Engineer: The target is the core-binding domain of tyrosine recombinase XerC from Chlamydia pneumoniae: MIASIYSFLDYLKMVKSASPHTLRNYCLDLNGLKIFLEERGNLAPSSPLQLATEKRKVSELPFSLFTKEHVRMYIAKLIENGKAKRTIKRCLSSIKSFAHYCV

The starting antibody Fv, numbered sequentially along each chain, is: VH: EVQLVQSGAEVKKPGSSVKVSCKASGGNFSRLAISWVRQAPGQGLEWMGGILPIIDDINYAQKFQGRVTITADESTSTAYMELSSLRSEDTAVYYCARAKMSWGYGSSYLDSWGQGTLVTVSS VL: NFMLTQPHSVSESPGKTVTISCTRSSGSIGSNFVYWYQQRPGSAPTTVIYRNSERPSGVPDRFSGSIDSSSNSASLTISGLKTEDEADYYCQSQEDFLTNLVFGGGTKLTVL

Modelled complex:
Amino acid sequence: MIASIYSFLDYLKMVKSASPHTLRNYCLDLNGLKIFLEERGNLAPSSPLQLATEKRKVSELPFSLFTKEHVRMYIAKLIENGKAKRTIKRCLSSIKSFAHYCV
Amino acid sequence: EVQLVQSGAEVKKPGSSVKVSCKASGGNFSRLAISWVRQAPGQGLEWMGGILPIIDDINYAQKFQGRVTITADESTSTAYMELSSLRSEDTAVYYCARAKMSWGYGSSYLDSWGQGTLVTVSS
Amino acid sequence: NFMLTQPHSVSESPGKTVTISCTRSSGSIGSNFVYWYQQRPGSAPTTVIYRNSERPSGVPDRFSGSIDSSSNSASLTISGLKTEDEADYYCQSQEDFLTNLVFGGGTKLTVL
Repeated sequence: MIASIYSFLDYLKMVKSASPHTLRNYCLDLNGLKIFLEERGNLAPSSPLQLATEKRKVSELPFSLFTKEHVRMYIAKLIENGKAKRTIKRCLSSIKSFAHYCV
Repeated sequence: EVQLVQSGAEVKKPGSSVKVSCKASGGNFSRLAISWVRQAPGQGLEWMGGILPIIDDINYAQKFQGRVTITADESTSTAYMELSSLRSEDTAVYYCARAKMSWGYGSSYLDSWGQGTLVTVSS
Repeated sequence: NFMLTQPHSVSESPGKTVTISCTRSSGSIGSNFVYWYQQRPGSAPTTVIYRNSERPSGVPDRFSGSIDSSSNSASLTISGLKTEDEADYYCQSQEDFLTNLVFGGGTKLTVL
């Protein structure tokens, strides 16, 4: 999954000409999901997502953990933790865009 | 504390549609997960579908897919359930309820219920 | 997709104990939490047990819930029965988070 996230971020930069601000938001939002799925799967925490190519480390995060149910659980966690509505909606939009890219 | 108030009883003819409203108070409406459950006379509870407005997440029970439409209006803190192509077997009390989420357990339950709306389908 | 089967009715005398079963048709009863609702005539349901065995604030401790993996069932037990306990009782579980909620058929409790 991590390699696919980086492929998606590169696609946004190189093909869609996404701004540095937009790329930073996608990276931040997908890093939050990554951490949640690692915890859900009882995996050891891995390096945070990085925009700088030379800083990237790719670890295994099974795509089997990337389910609609687990995404709903992650969003419910953000709701319970009092995250702002715009933050939750942006996070979900980033997740949906990544999911579409992976199809 | 979440409180749910539903629209009044309705009498409908077969082949028509009904739209039941559910006004929420005592919480942030967009953050509420709202479910719709019906109960035919002398029968059990049947889940129809639900909505989480903050992310526009809408899910329907397979039995009602294609006949039920669930919506929400955040400006009025109101959820709606519309059932089309009504038949006599759709005569029931229709409830809205808040689904309290246990995200860590992947579970939810209905902790606050509306008063119910009787829909009678007869000619 | 699974079903939850409950007895249609149970009855017992005041002061006695009753147990209402909730049997899951496929998959493990322990794969998700079971919740129990009480419904009095003309009223909406209220929660009496959540997460298999926990009581909401205000529910008497004479209400208890349990899971039995060997019979693939959940149980609601009401001790020291009172006439006010006369109601319909529903178990509930779900297939996925926030979707596909499954209710048992309901059990009418009569206190005679």

Analyst: The structures and binding effects, however plausible, are computed rather than measured.

Engineer: What does VH I54V do?

Analyst: It ranks far lower than the start. VH Ile54 rests against target Ile79 and Lys85, and valine is one carbon shorter. The variant has no reliable pose, so the size of the drop is unexplained.

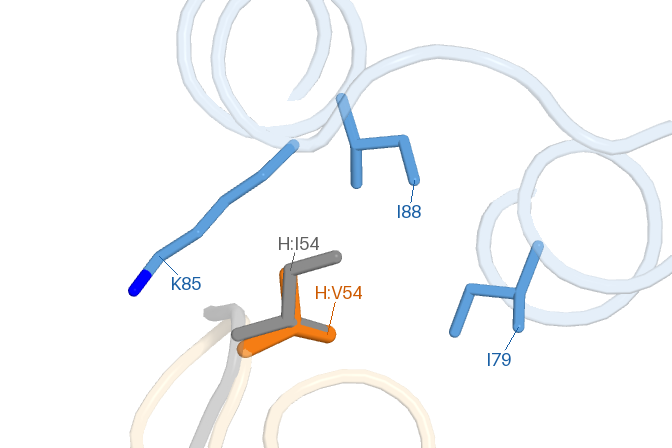
VH I54V near target Ile79, Lys85 and Ile88, with the old side chain gray, the new one orange and target residues blue. Only one of the repeated predictions is pictured each time, with dashes for its possible hydrogen bonds; the description keeps to bonds found in a majority of the models.

Engineer: What about VH I55V and W103P with VL F97N?

Analyst: Together they are predicted to weaken binding. VH Ile55 originally meets target Ile75 and Leu92, while VH Trp103 and VL Phe97 cover the helix around target Ala76. All three side chains shrink, but without a dependable pose or separate results, none can be singled out.

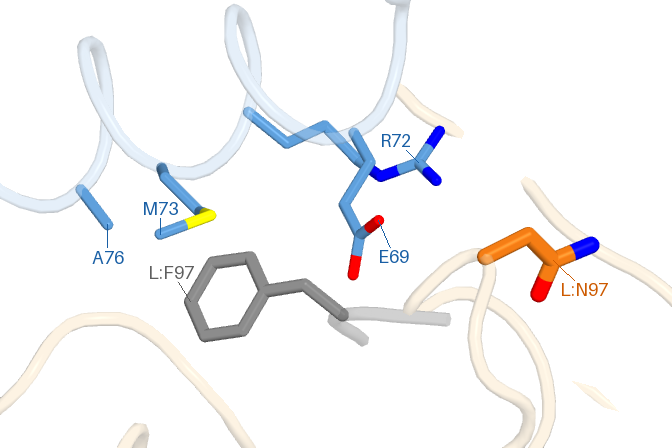
VL F97N, overlaid on the earlier pose, with target Glu69, Arg72, Met73 and Ala76.

Engineer: And VH I55W alone?

Analyst: It underperforms badly in silico. The spot that isoleucine fills beside target Ile75 and Leu92 may be too tight for an indole ring, though the variant's placement is uncertain.

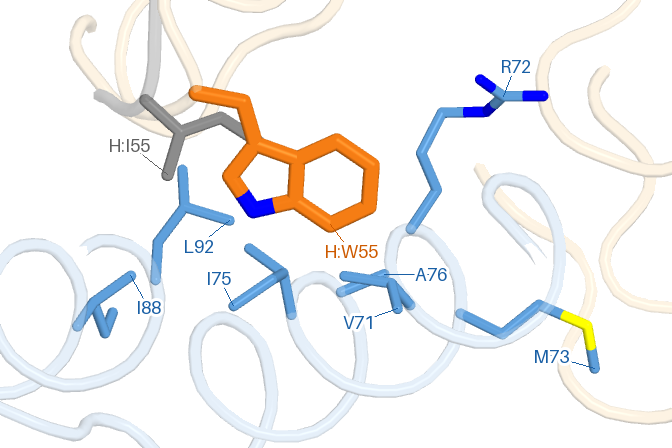
VH I55W, overlaid on the earlier pose, among target residues including Ile75, Ile88 and Leu92.

Engineer: How does VH D57Y fare?

Analyst: It ranks lower. VH Asp57 only grazes target Arg72, yet its negative charge may offer an attraction that tyrosine lacks. No trustworthy pose emerges to confirm that.

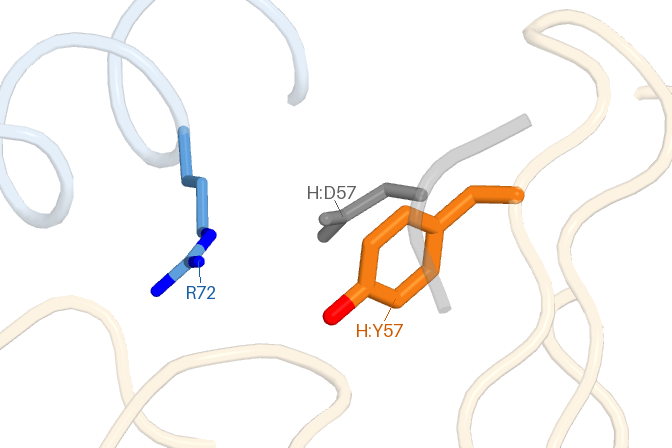
VH D57Y beside target Arg72.

Engineer: What happens with VH R31M?

Analyst: The mutation is predicted to be damaging. VH Arg31 lies against target Ile79 and hydrogen-bonds to the backbone of target Lys83. Methionine's side chain cannot donate such a bond, a possible cost, although its contacts are unresolved.

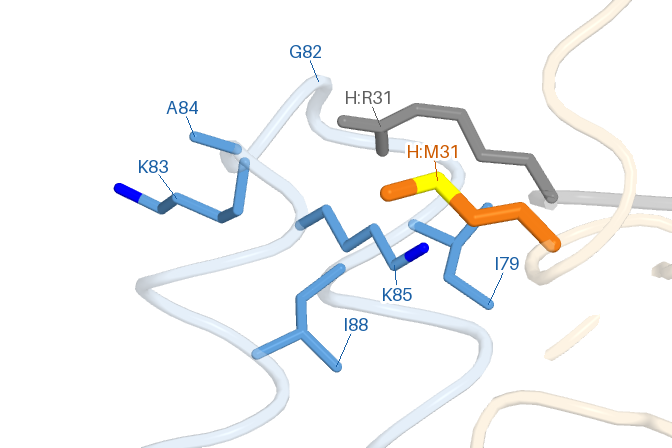
VH R31M near target Ile79, Gly82, Lys83 and their neighbors.

Engineer: And VL F97N by itself?

Analyst: It is predicted to destabilize the complex, so the start remains the incumbent. VL Phe97 spreads across target Glu69, Arg72, Met73 and Ala76, with a backbone hydrogen bond to Glu69. The variant cannot be placed reliably, but small, polar asparagine probably cannot cover that surface.

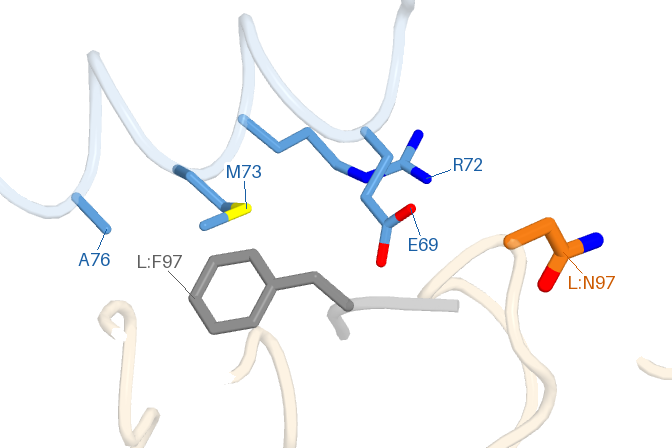
VL F97N, superimposed on the earlier pose, facing target Glu69, Arg72, Met73 and Ala76.

Engineer: What does VL D96K do?

Analyst: It ranks higher and becomes the incumbent. The aspartate sits near target Glu69, acid against acid, whereas lysine settles against that glutamate. VH Asp57 also gains packing with target Arg72, and VH Met101 with target Ile79. Charge relief may help, but so may the longer side chain.

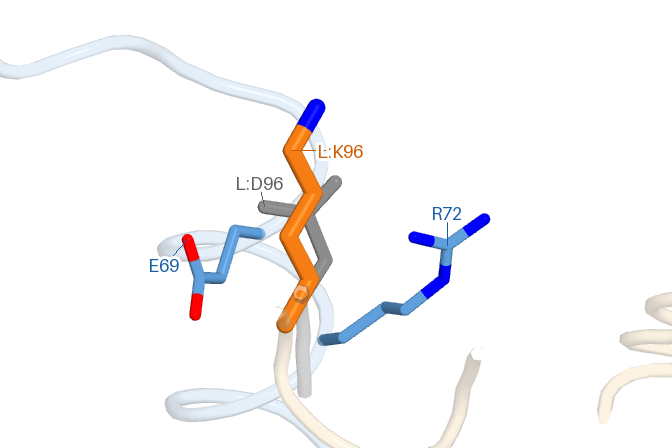
VL D96K with target Glu69 and Arg72.

Engineer: How about VH R31W, M101W and W103S together?

Analyst: They underperform the incumbent in silico. VH Trp31 reaches target Ile79, Lys85 and Ile88 but loses the backbone bond to target Lys83. VH Trp101 touches target Ala76 and Ile79, as methionine does. VH Ser103 still bonds to target Glu80 but gives up Phe36 and Met73. These losses may outweigh new contacts elsewhere with target Lys85 and Arg72, though each mutation's share is unknown.

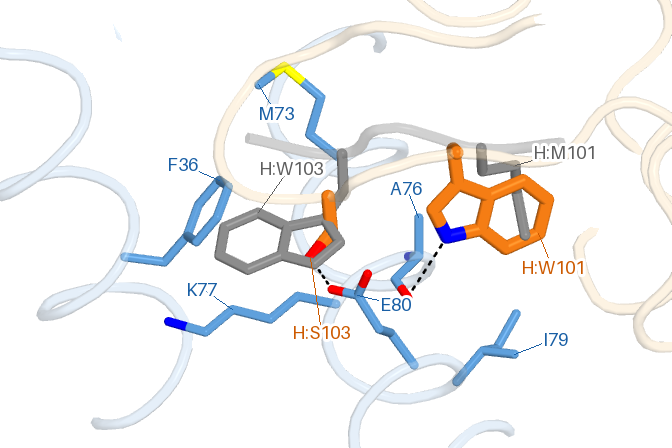
VH W103S and M101W with target Phe36, Met73, Ala76, Lys77, Ile79 and Glu80.

Engineer: What about VL F97D?

Analyst: It is predicted to weaken binding. Aspartate merely brushes target Glu69 and Arg72, and the ring's broad packing disappears. VH Asp57 and Asn59 also lose contacts with target Arg72, as does VH Met101 with target Ile79. As with asparagine, the likely problem is too little nonpolar surface.

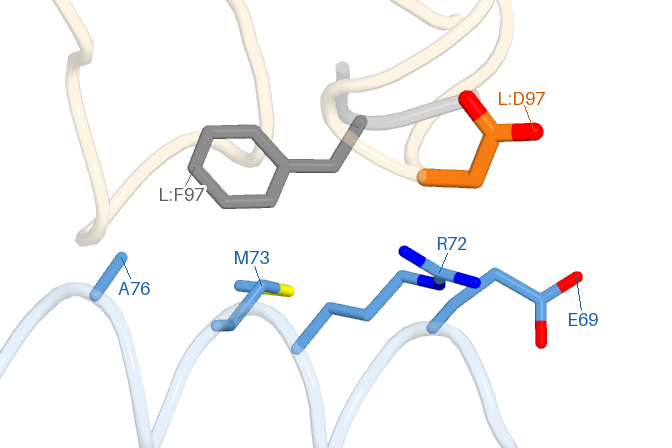
VL F97D opposite target Glu69, Arg72, Met73 and Ala76.

Engineer: And VH W103T?

Analyst: It is predicted to be tolerated, ranking about level, and the incumbent stays. Tryptophan contacts target Phe36, Met73, Ala76, Lys77 and Glu80, while threonine keeps only the Ala76 packing and the Glu80 hydrogen bond. New contacts from VL Phe97 and Leu98 to target Arg72 may compensate, or the large ring may contribute less than its footprint suggests.

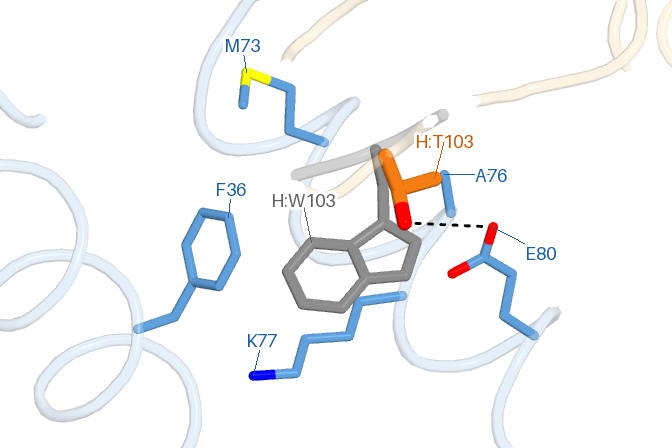
VH W103T with target Phe36, Met73, Ala76, Lys77 and Glu80.

Engineer: How does VH G104R fare?

Analyst: It outperforms the incumbent in silico and is carried forward with VL D96K. Glycine and arginine both make a backbone hydrogen bond to target Arg40, while packing is lost between VH Asp57 and target Arg72 and between VL Lys96 and target Glu69. The contacts do not explain the gain.

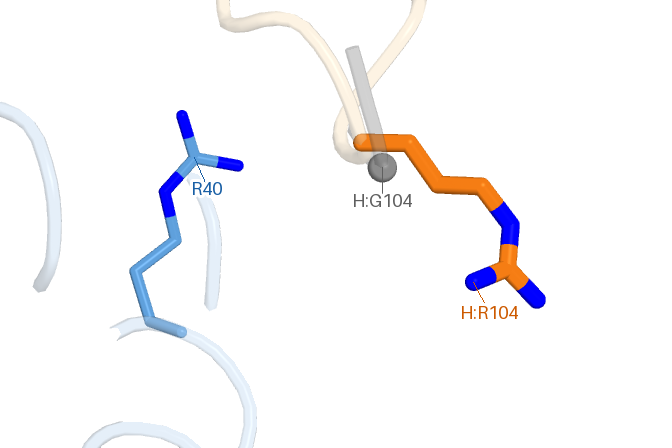
VH G104R beside target Arg40.

Engineer: What about VH R31Y and W103T with VL F97D?

Analyst: That combination is predicted to be severely damaging, and it yields no convincing pose. It removes the arginine that bonds to target Lys83 and both rings around target Ala76. VL F97D is a suspect given its earlier result, but the effects cannot be separated here.

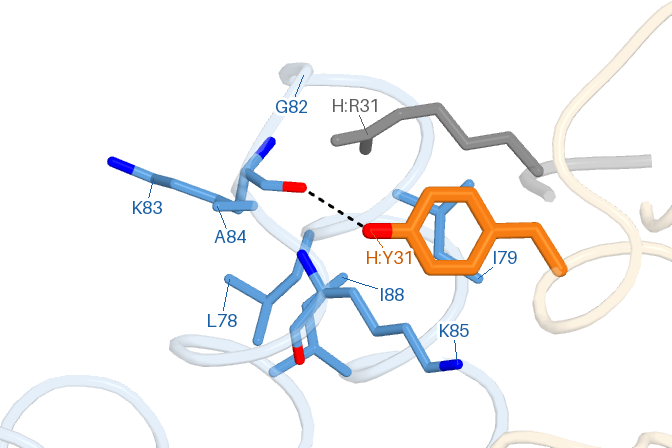
VH R31Y near target Ile79, Lys83, Lys85 and surrounding residues.

Engineer: What does VH I54V do on the current incumbent?

Analyst: Here it ranks about the same and is not kept. Valine retains the contacts with target Ile79 and Lys85 and adds Ile88. Since the same mutation ranks far lower on the starting design, its cost seems to depend on the rest of the interface.

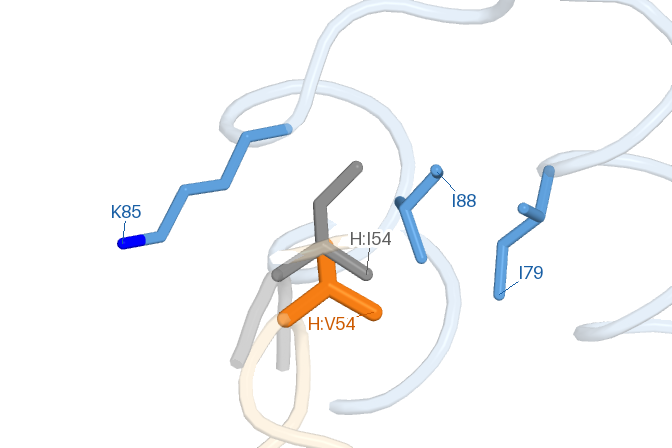
VH I54V against target Ile79, Lys85 and Ile88.

Engineer: And VL K96H?

Analyst: Predicted binding is essentially unchanged, so lysine stays. Lysine now only skims target Glu69, whereas histidine hydrogen-bonds to it. A full positive charge appears unnecessary here.

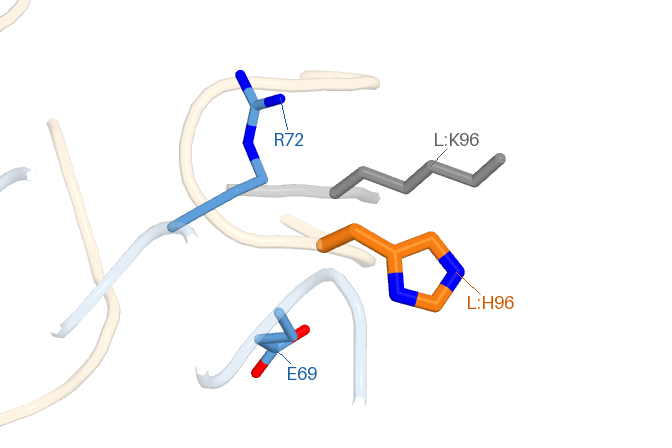
VL K96H near target Glu69 and Arg72.

Engineer: How about VH P53I and Y105E with VL K96E?

Analyst: The set is predicted to be advantageous, and all three enter the incumbent. VL Glu96 lies against target Glu69 despite their like charges and forms a salt bridge with target Arg72, perhaps because it reaches farther than the original aspartate. VH position 53 has no lasting target contact before or after, and VH Glu105 drops tyrosine's faint touch on target Arg40 and Met73. The bridge may contribute, but no mutation can take the credit alone.

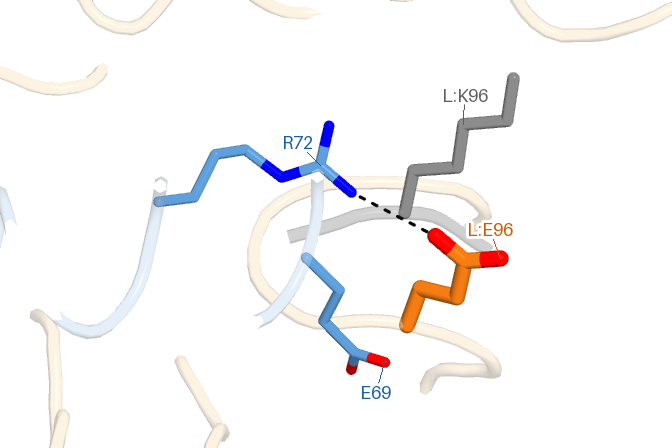
VL K96E with target Glu69 and Arg72.

Engineer: What happens with VH D57R and N59Y plus VL F97N?

Analyst: They are predicted to destabilize the complex greatly. VH Asp57 now has a salt bridge with target Arg72, and arginine trades it for a position near the target's positively charged Lys96. VH Tyr59 leans on target Arg72, which asparagine hardly reaches, but VL Asn97 keeps only a backbone bond to it, and VL Glu96 loses its bridge. Poorer charge pairing and lost aromatic packing plausibly add up.

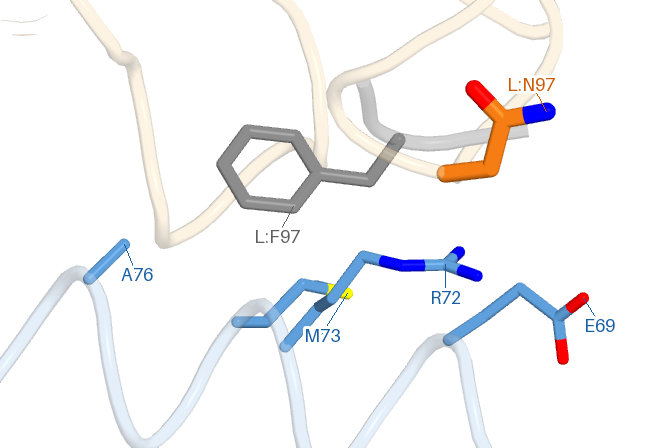
VL F97N beside target Glu69, Arg72, Met73 and Ala76.

Engineer: Which design ranks highest overall?

Analyst: The incumbent with VH P53I, G104R and Y105E and VL D96E, the last reached by way of lysine. It ranks far higher than the start, and its interface is predicted with confidence.

Its sequence is: VH: EVQLVQSGAEVKKPGSSVKVSCKASGGNFSRLAISWVRQAPGQGLEWMGGILIIIDDINYAQKFQGRVTITADESTSTAYMELSSLRSEDTAVYYCARAKMSWREGSSYLDSWGQGTLVTVSS VL: NFMLTQPHSVSESPGKTVTISCTRSSGSIGSNFVYWYQQRPGSAPTTVIYRNSERPSGVPDRFSGSIDSSSNSASLTISGLKTEDEADYYCQSQEEFLTNLVFGGGTKLTVL

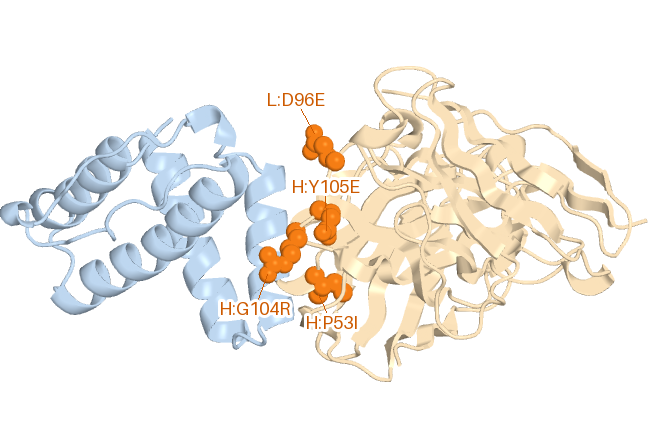
The final complex, with the target pale blue, the binder pale orange and side chains that differ from the start as orange spheres.

Engineer: What does this target want from a binder?

Analyst: The predictions favor nonpolar packing along its helices, supported by polar contacts. That means phenylalanine at VL 97 over target Glu69, Arg72, Met73 and Ala76, and branched aliphatic residues at VH 54 and 55 against target Ile75, Ile79, Ile88 and Leu92, with isoleucine the safer choice. They also favor VH Arg31 for the backbone of target Lys83.

In the best model, VH Asp57 and VL Glu96 pair with target Arg72, and VH Glu74 with target Lys85, although VL 96 also accommodates lysine or histidine. VH 103 accepts tryptophan or threonine, both bonding to target Glu80, and arginine outranks glycine at VH 104 for no evident reason.

The predictions argue against small polar residues at VL 97, tryptophan at VH 55, and giving up VH Arg31 or the acid at VH 57.